Client: What is the target, and what is its site like?

Consultant: It is a nucleotidyltransferase domain-containing protein from Chloroflexota, possibly just one domain of it. The site spans helices, strands and loops, mixing hydrophobic and charged side chains. All structures and outcomes here are computed, not measured.

Client: The target sequence is MVASQVELATKIDDFVYRLRSAVRVELVILYGSHARGKANEWSDIDIAVVSPEFEGKSAFEVQEIIARSTVGRAYRISPIGYPSSEYHNPRRHPFLGEIIRTGRVVYEARRD

The starting nanobody, numbered sequentially rather than by an antibody scheme, is EVQLVESGGGLVQAGGSLRLSCVASGISISLSILAWYRQPPGNERDWVATIRHKNPFYADSVKGRFTVSRDNAKNTLYLQMNSLEPEDTATYYCWDELADIWGQGTLVTVSS

A model of the two together, with the target as the first chain:
Amino acid sequence: MVASQVELATKIDDFVYRLRSAVRVELVILYGSHARGKANEWSDIDIAVVSPEFEGKSAFEVQEIIARSTVGRAYRISPIGYPSSEYHNPRRHPFLGEIIRTGRVVYEARRD
Amino acid sequence: EVQLVESGGGLVQAGGSLRLSCVASGISISLSILAWYRQPPGNERDWVATIRHKNPFYADSVKGRFTVSRDNAKNTLYLQMNSLEPEDTATYYCWDELADIWGQGTLVTVSS
Repeated sequence: MVASQVELATKIDDFVYRLRSAVRVELVILYGSHARGKANEWSDIDIAVVSPEFEGKSAFEVQEIIARSTVGRAYRISPIGYPSSEYHNPRRHPFLGEIIRTGRVVYEARRD
Repeated sequence: EVQLVESGGGLVQAGGSLRLSCVASGISISLSILAWYRQPPGNERDWVATIRHKNPFYADSVKGRFTVSRDNAKNTLYLQMNSLEPEDTATYYCWDELADIWGQGTLVTVSS
């Protein structure tokens, strides 16, 4: 069981560490089967990445930023990026709203 | 040319079933986030379901009755709709969230 032998938090923390070298990360939300405790050996680690630096960018551009920043570090991690404005007002993004409702925050930047 | 084309809509009696298809061309759907939305007559477009890889997500109104799936070899997104109700009457659209491409829609009419 590959997924059960690797700590989920360690994989996410390593990914976020690498991503933070390229963008400011406000928070990361774990969602999907891993958040519900229903993951199996084929399940990806679904995370939403919230950043103020994604504002004004297309979804494609955001995903390219994430991909370039995390080459070699995204094993079975399926990130999707959202601008901070959409996270704080998800009315126009029902799927993001569902992620927020059902997910679990696994990283949050300190306010300084 | 990049496009998404829905099919499979039609007239069905309440309690019946339909399967919708959304065929993508000009892009691969294998790594994308794909969704179904619907627009009831005279109303705004509502989220129905999203799938990323093998992980589906549903609006509460359709959970347990609808199943979203994908066949990456056929570059096709599906929506299996069971136990249809008149309130499910709408034009159904598929959406590739990362490419930001919508289909033109397929009409589903559920008669009582």

For the first trial, tell me what R52F/H53N does to affinity.

Consultant: It raises predicted affinity and becomes the running best. In CDR2, Arg52 hydrogen-bonds to the backbone of target Ser78 and Pro79; Phe52 instead rests against Ser78 and Ile80. Asn53 keeps the histidine's hydrogen bond to Ser78 but loses its contact with target Asp44. Covering greasy Ile80 may help, though neither substitution is isolated.

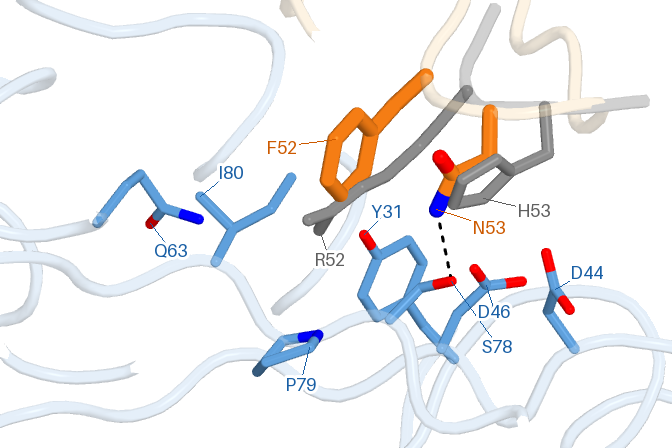
R52F/H53N near target Asp44, Ser78, Pro79 and Ile80, with old side chains gray, new ones orange and target residues blue. Only one of the repeated predictions is pictured each time, with dashes for its possible hydrogen bonds; the text goes by what most predictions agree on, which may be fewer bonds.

Client: Is the L98F/A99L version a better binder than the running best?

Consultant: No, it is predicted to be far poorer. In CDR3, Phe98 keeps the leucine's contacts with target Ala59 and Gln63 and adds Phe60, while position 99 has no steady contact before or after. The contacts don't explain the drop.

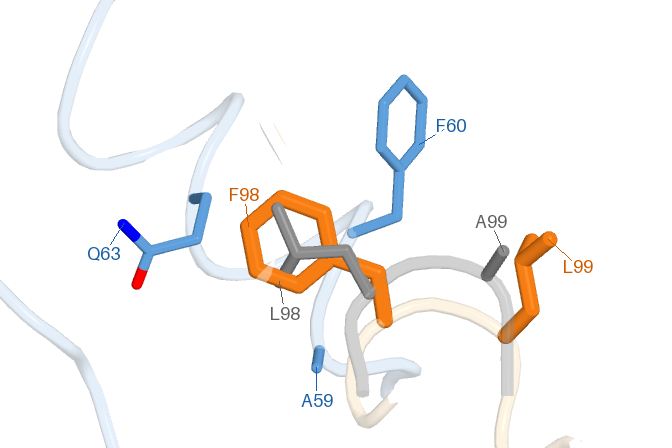
L98F/A99L beside target Ala59, Phe60 and Gln63.

Client: Could L31N/L98F weaken the interaction?

Consultant: Yes, it likely does, by the prediction. Position 31 in CDR1 has no lasting hold on the target either way, and Phe98 meets Ala59 and Gln63 just as leucine does, so the cause is unclear.

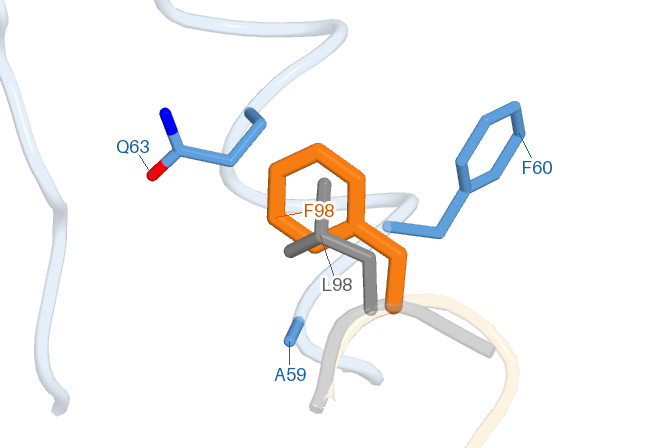
L98F beside target Ala59, Phe60 and Gln63.

Client: Does the T50S/N55P/Y58W/L98S variant bind more tightly than the running best?

Consultant: No, it is expected to bind much less tightly, and the model cannot place it reliably. In the running best, Thr50 touches target Phe95, Asn55 hydrogen-bonds to Asp46, Tyr58 grazes Glu98, and Leu98 meets Ala59 and Gln63. Proline cannot donate asparagine's hydrogen bond, which is one possible cause.

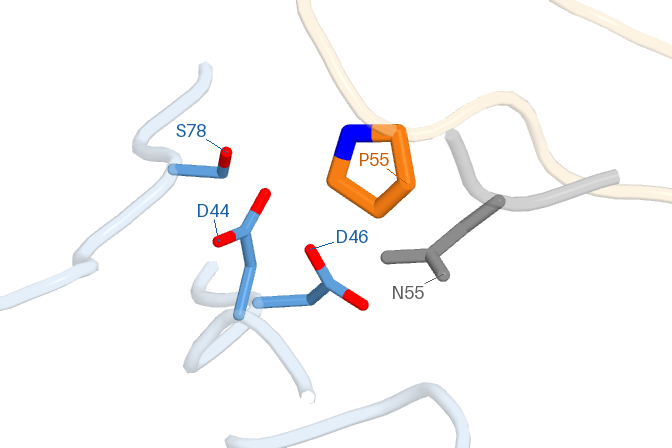
N55P near target Asp44, Asp46 and Ser78.

Client: What does N53T/F57W do to the strength of the complex?

Consultant: It weakens the modelled complex. Asn53's hydrogen bond to target Ser78 goes, and threonine only brushes Asp44 and Ser78. Trp57, also in CDR2, keeps the phenylalanine's contacts with target Tyr31 and Phe95 and adds Asp46. The lost bond may outweigh that addition.

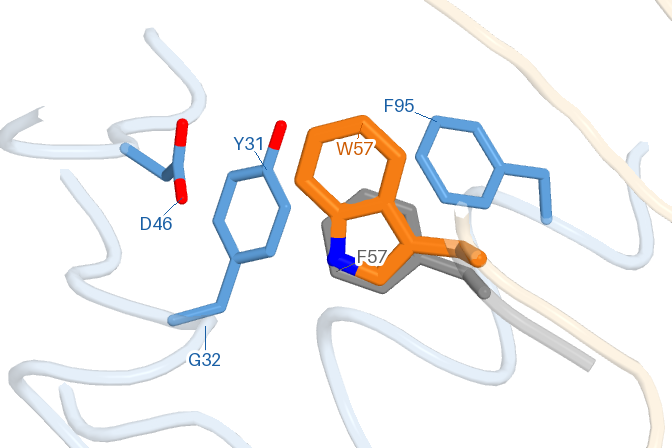
F57W among target Tyr31, Gly32, Asp46 and Phe95.

Client: Tell me what I33W/F52I/E97S/L98V does to affinity.

Consultant: It lowers predicted affinity sharply, leaving no dependable pose. It replaces Ile33 and Phe52, both against target Ile80, along with Glu97, which hydrogen-bonds to His93, and Leu98 beside Ala59 and Gln63. All three CDRs change, so blame cannot be assigned.

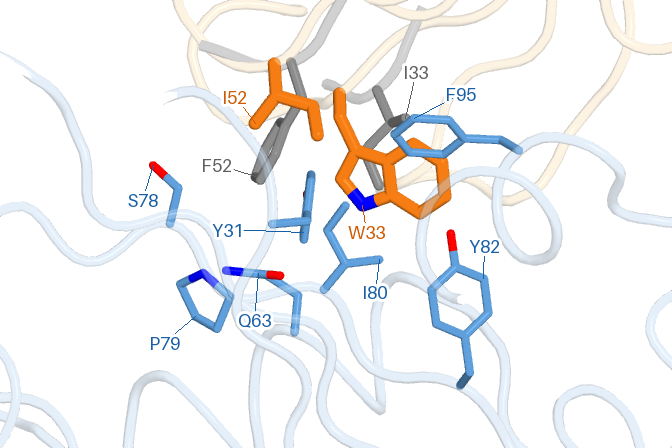
F52I/I33W near target Ser78, Ile80 and Phe95.

Client: Is N53L/F57M/E97Y/L98F a better binder than the running best?

Consultant: No, it is predicted to be much poorer, with an uncertain placement. Leucine cannot replicate Asn53's hydrogen bond to target Ser78, and methionine lacks the ring that Phe57 sets against Tyr31 and Phe95. Glu97's link to target His93 and Leu98's packing are also at stake.

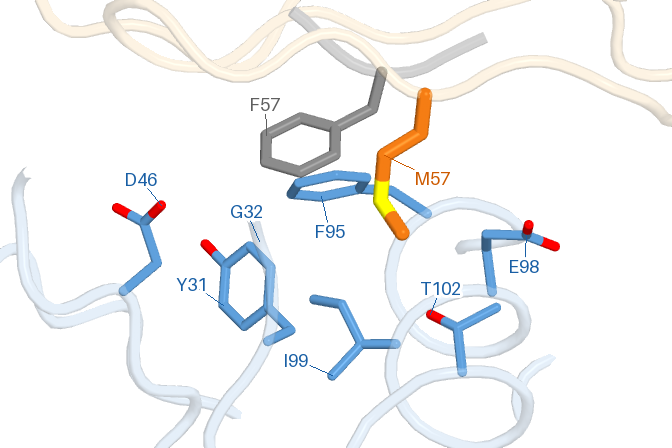
F57M near target Tyr31, Phe95 and Glu98.

Client: Could I33E/F52S/N55M/Y58R weaken the interaction?

Consultant: Yes, the prediction is a severe weakening, without a trustworthy pose. Both hydrophobic residues against target Ile80 turn polar, and methionine cannot replace Asn55's hydrogen bond to Asp46. Either could matter; Tyr58 has only a faint contact to lose.

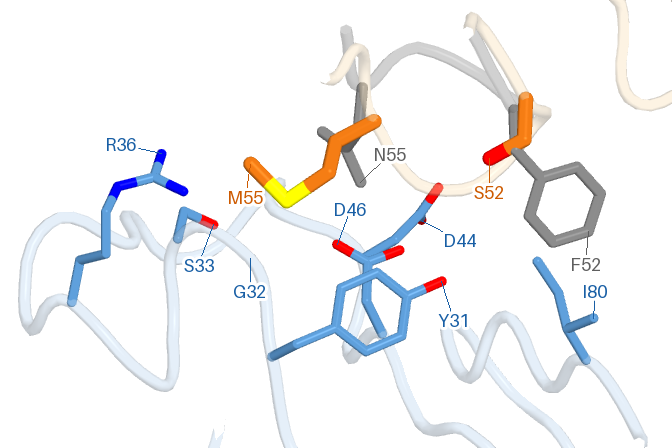
N55M/F52S, laid onto the earlier design's pose, near target Arg36, Asp46 and Ile80.

Client: Does L31N/I33P/L98F/A99L bind more tightly than the running best?

Consultant: Yes, it is predicted to, and all four substitutions are carried forward. Ile33 touches target Ile80, whereas Pro33 touches Phe95. Phe98 gives up Ala59, lies against Gln63 and Ile80, and forms a backbone-to-backbone hydrogen bond with Phe60, which Leu99 now contacts too. Asn31 still has no steady partner.

Elsewhere, Asn53 gains a hydrogen bond to target Asp46, Glu97 gains one to Tyr82, and binder Asp60 no longer sits near the like-charged target Glu98. The other three substitutions fared badly in pairs with isoleucine at 33, so perhaps compact proline lets Phe98 reach Ile80. I33P is never tested alone, however.

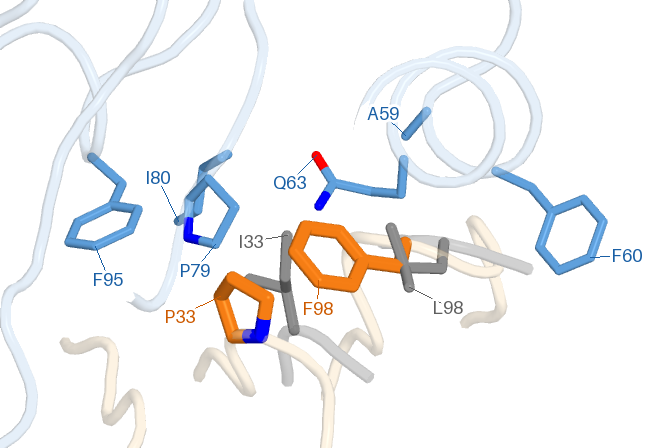
L98F/I33P among target Phe60, Gln63, Ile80 and Phe95.

Client: What does N55K/E97N do to the strength of the complex?

Consultant: It greatly weakens it in the prediction, and no reliable pose emerges. Asn55 hydrogen-bonds to target Arg36 and Asp46, and Glu97 to Tyr82 and His93. Lysine might suit Asp46 but repel Arg36, while asparagine at 97 lacks glutamate's reach and charge.

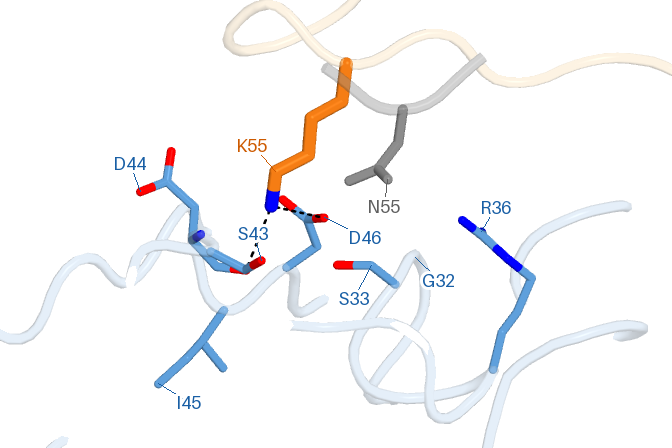
N55K near target Arg36, Asp44 and Asp46.

Client: Tell me what T50P/N53G does to affinity.

Consultant: Predicted affinity falls steeply, and the binding position becomes uncertain. Glycine removes the side chain that touches target Asp44 and hydrogen-bonds to Asp46 and Ser78. Proline, replacing Thr50 against target Phe95, may also distort the binder's strand.

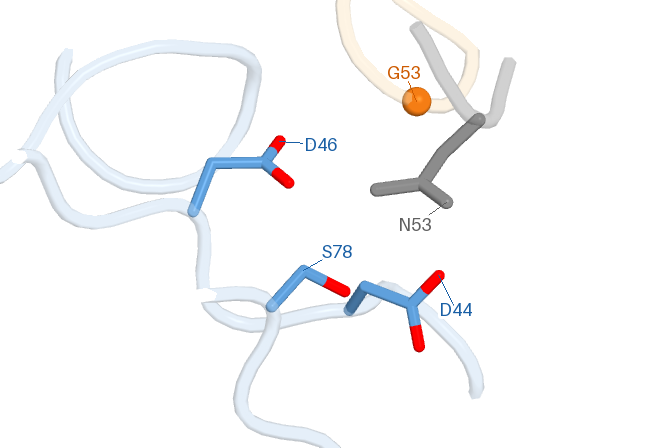
N53G, laid onto the earlier design's pose, near target Asp44, Asp46 and Ser78.

Client: Is P33V/E97F a better binder than the running best?

Consultant: No, it is expected to be far poorer, and it cannot be placed with confidence. Phenylalanine cannot make Glu97's hydrogen bonds to target Tyr82 and His93, and valine may disturb the fit Pro33 has against Phe95.

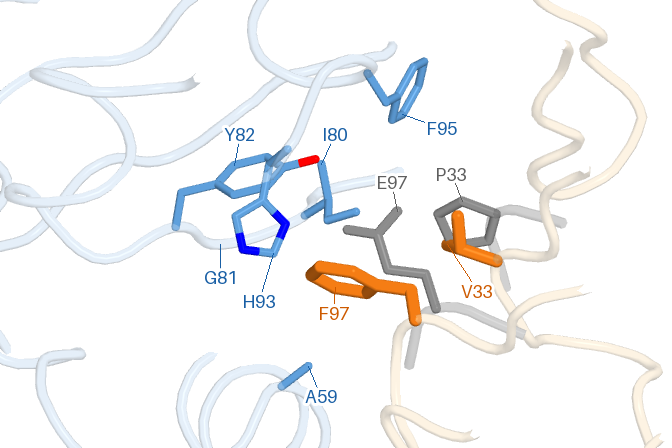
E97F/P33V near target Tyr82, His93 and Phe95.

Client: Could N53Y/F57W weaken the interaction?

Consultant: Yes, it is predicted to weaken it greatly. Tyr53 merely leans on target Ser78, losing asparagine's hydrogen bonds and Asp44 contact. Trp57 retains target Tyr31 and Phe95 but not Gly32 or Glu98, and framework Trp47 comes off Phe95. Both rings may be too bulky, though F57W is only seen alongside a change at 53.

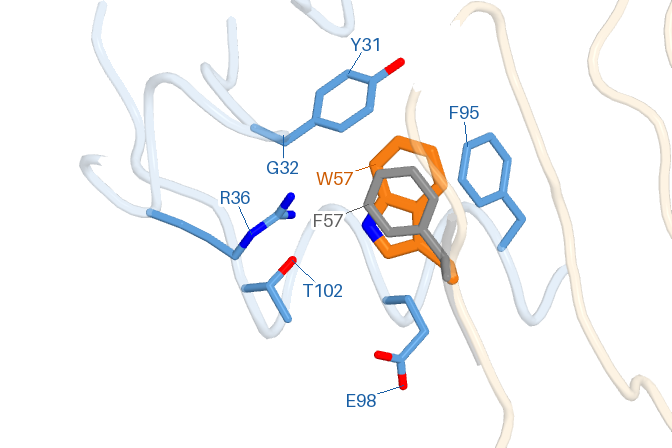
F57W near target Tyr31, Gly32, Phe95 and Glu98.

Client: Does E97Y/L99D bind more tightly than the running best?

Consultant: No, far less tightly, as modelled. Tyr97 trades the bonds to target Tyr82 and His93 for contacts with Ala59 and Ile80 and a hydrogen bond to Gly81's backbone. Asp99 loses leucine's contact with Phe60, an unwelcoming neighbor for a charge. Pro33 also leaves target Phe95, Phe52 leaves Ile80 and Asn53 loses its Asp46 bond, suggesting a wider shift.

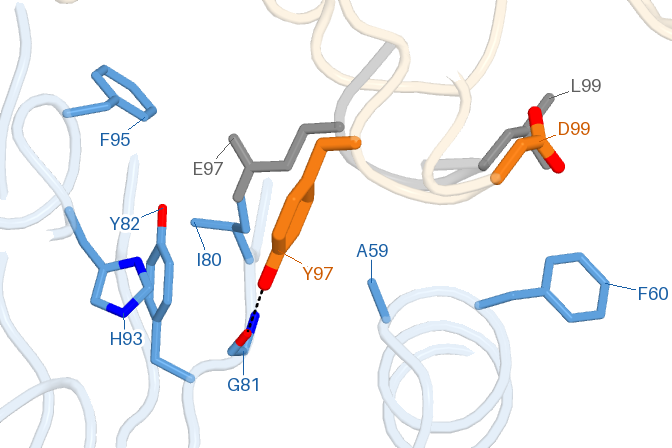
E97Y/L99D near target Phe60, Ile80, Tyr82 and His93.

Client: What does F52W/F57Y do to the strength of the complex?

Consultant: It strengthens the predicted complex, giving a new running best. Trp52 stays on target Ile80 but leaves Ser78. Tyr57 keeps target Tyr31, Phe95 and Glu98 but not Gly32, and binder Trp95 loses contact with His93. These losses don't explain the gain; perhaps the broader ring at 52 covers Ile80 better.

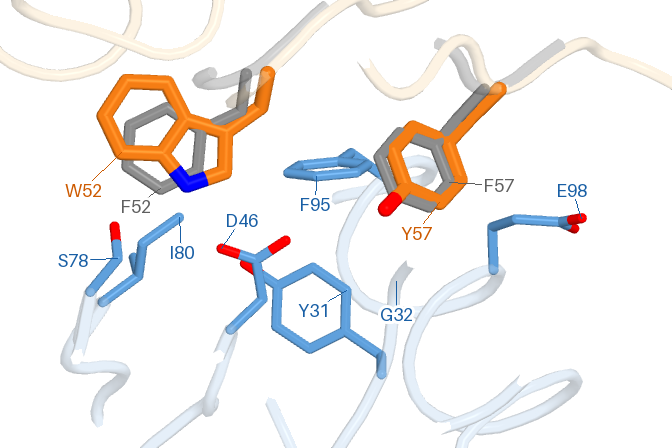
F57Y/F52W near target Tyr31, Ile80, Phe95 and Glu98.

Client: Tell me what P33F/Y57I does to affinity.

Consultant: It lowers predicted affinity by a wide margin. Phe33 adds target Ile80 to proline's Phe95 contact, but Ile57 loses Tyr31 while keeping Phe95 and Glu98. Asn53 swaps its hydrogen bond with target Asp46 for one with Asp44, Glu97 loses Tyr82, Trp47 loses Glu98, and Phe98 gains Ala59. Bulk at 33 or the missing ring at 57 may unsettle the fit.

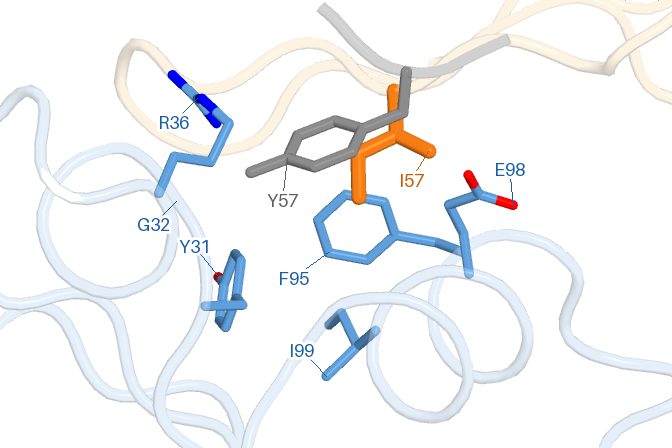
Y57I near target Tyr31, Phe95 and Glu98.

Client: Which design is best overall?

Consultant: The one carrying L31N/I33P/R52W/H53N/F57Y/L98F/A99L. It is predicted to bind far better than the start, with a confidently modelled interface.

Its sequence is EVQLVESGGGLVQAGGSLRLSCVASGISISNSPLAWYRQPPGNERDWVATIWNKNPYYADSVKGRFTVSRDNAKNTLYLQMNSLEPEDTATYYCWDEFLDIWGQGTLVTVSS

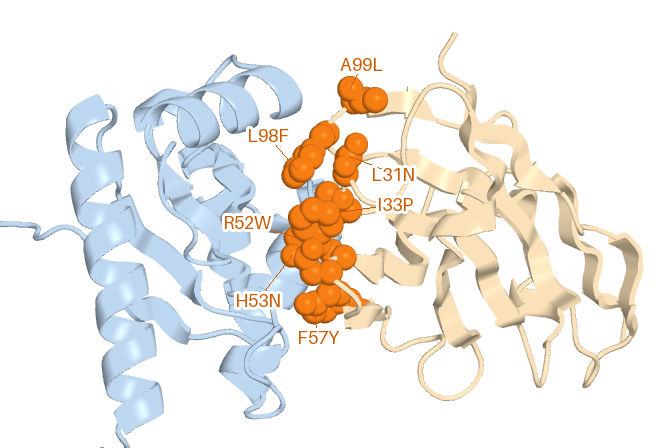
The whole final complex, target pale blue and binder pale orange, with side chains that differ from the start as orange spheres.

Client: So what does this target want from a binder?

Consultant: The predictions favor hydrophobic packing supported by well-placed hydrogen bonds. Target Phe95 is covered by the binder's Pro33, Trp47, Thr50 and Tyr57, whose ring also meets Tyr31. Target Ile80 takes aromatic residues at 52 and 98, and Phe60 takes leucine at 99, though the CDR3 pair succeeds only in designs with Pro33. Asparagines at 53 and 55 suit the polar patch of target Arg36, Asp46 and Ser78, and glutamate at 97 suits Tyr82 and His93.

The predictions disfavor replacing those three polar residues, losing the ring at 52 or 57, or putting bulk at 33 or an acid at 99. Since every trial combines substitutions, these preferences remain inferences.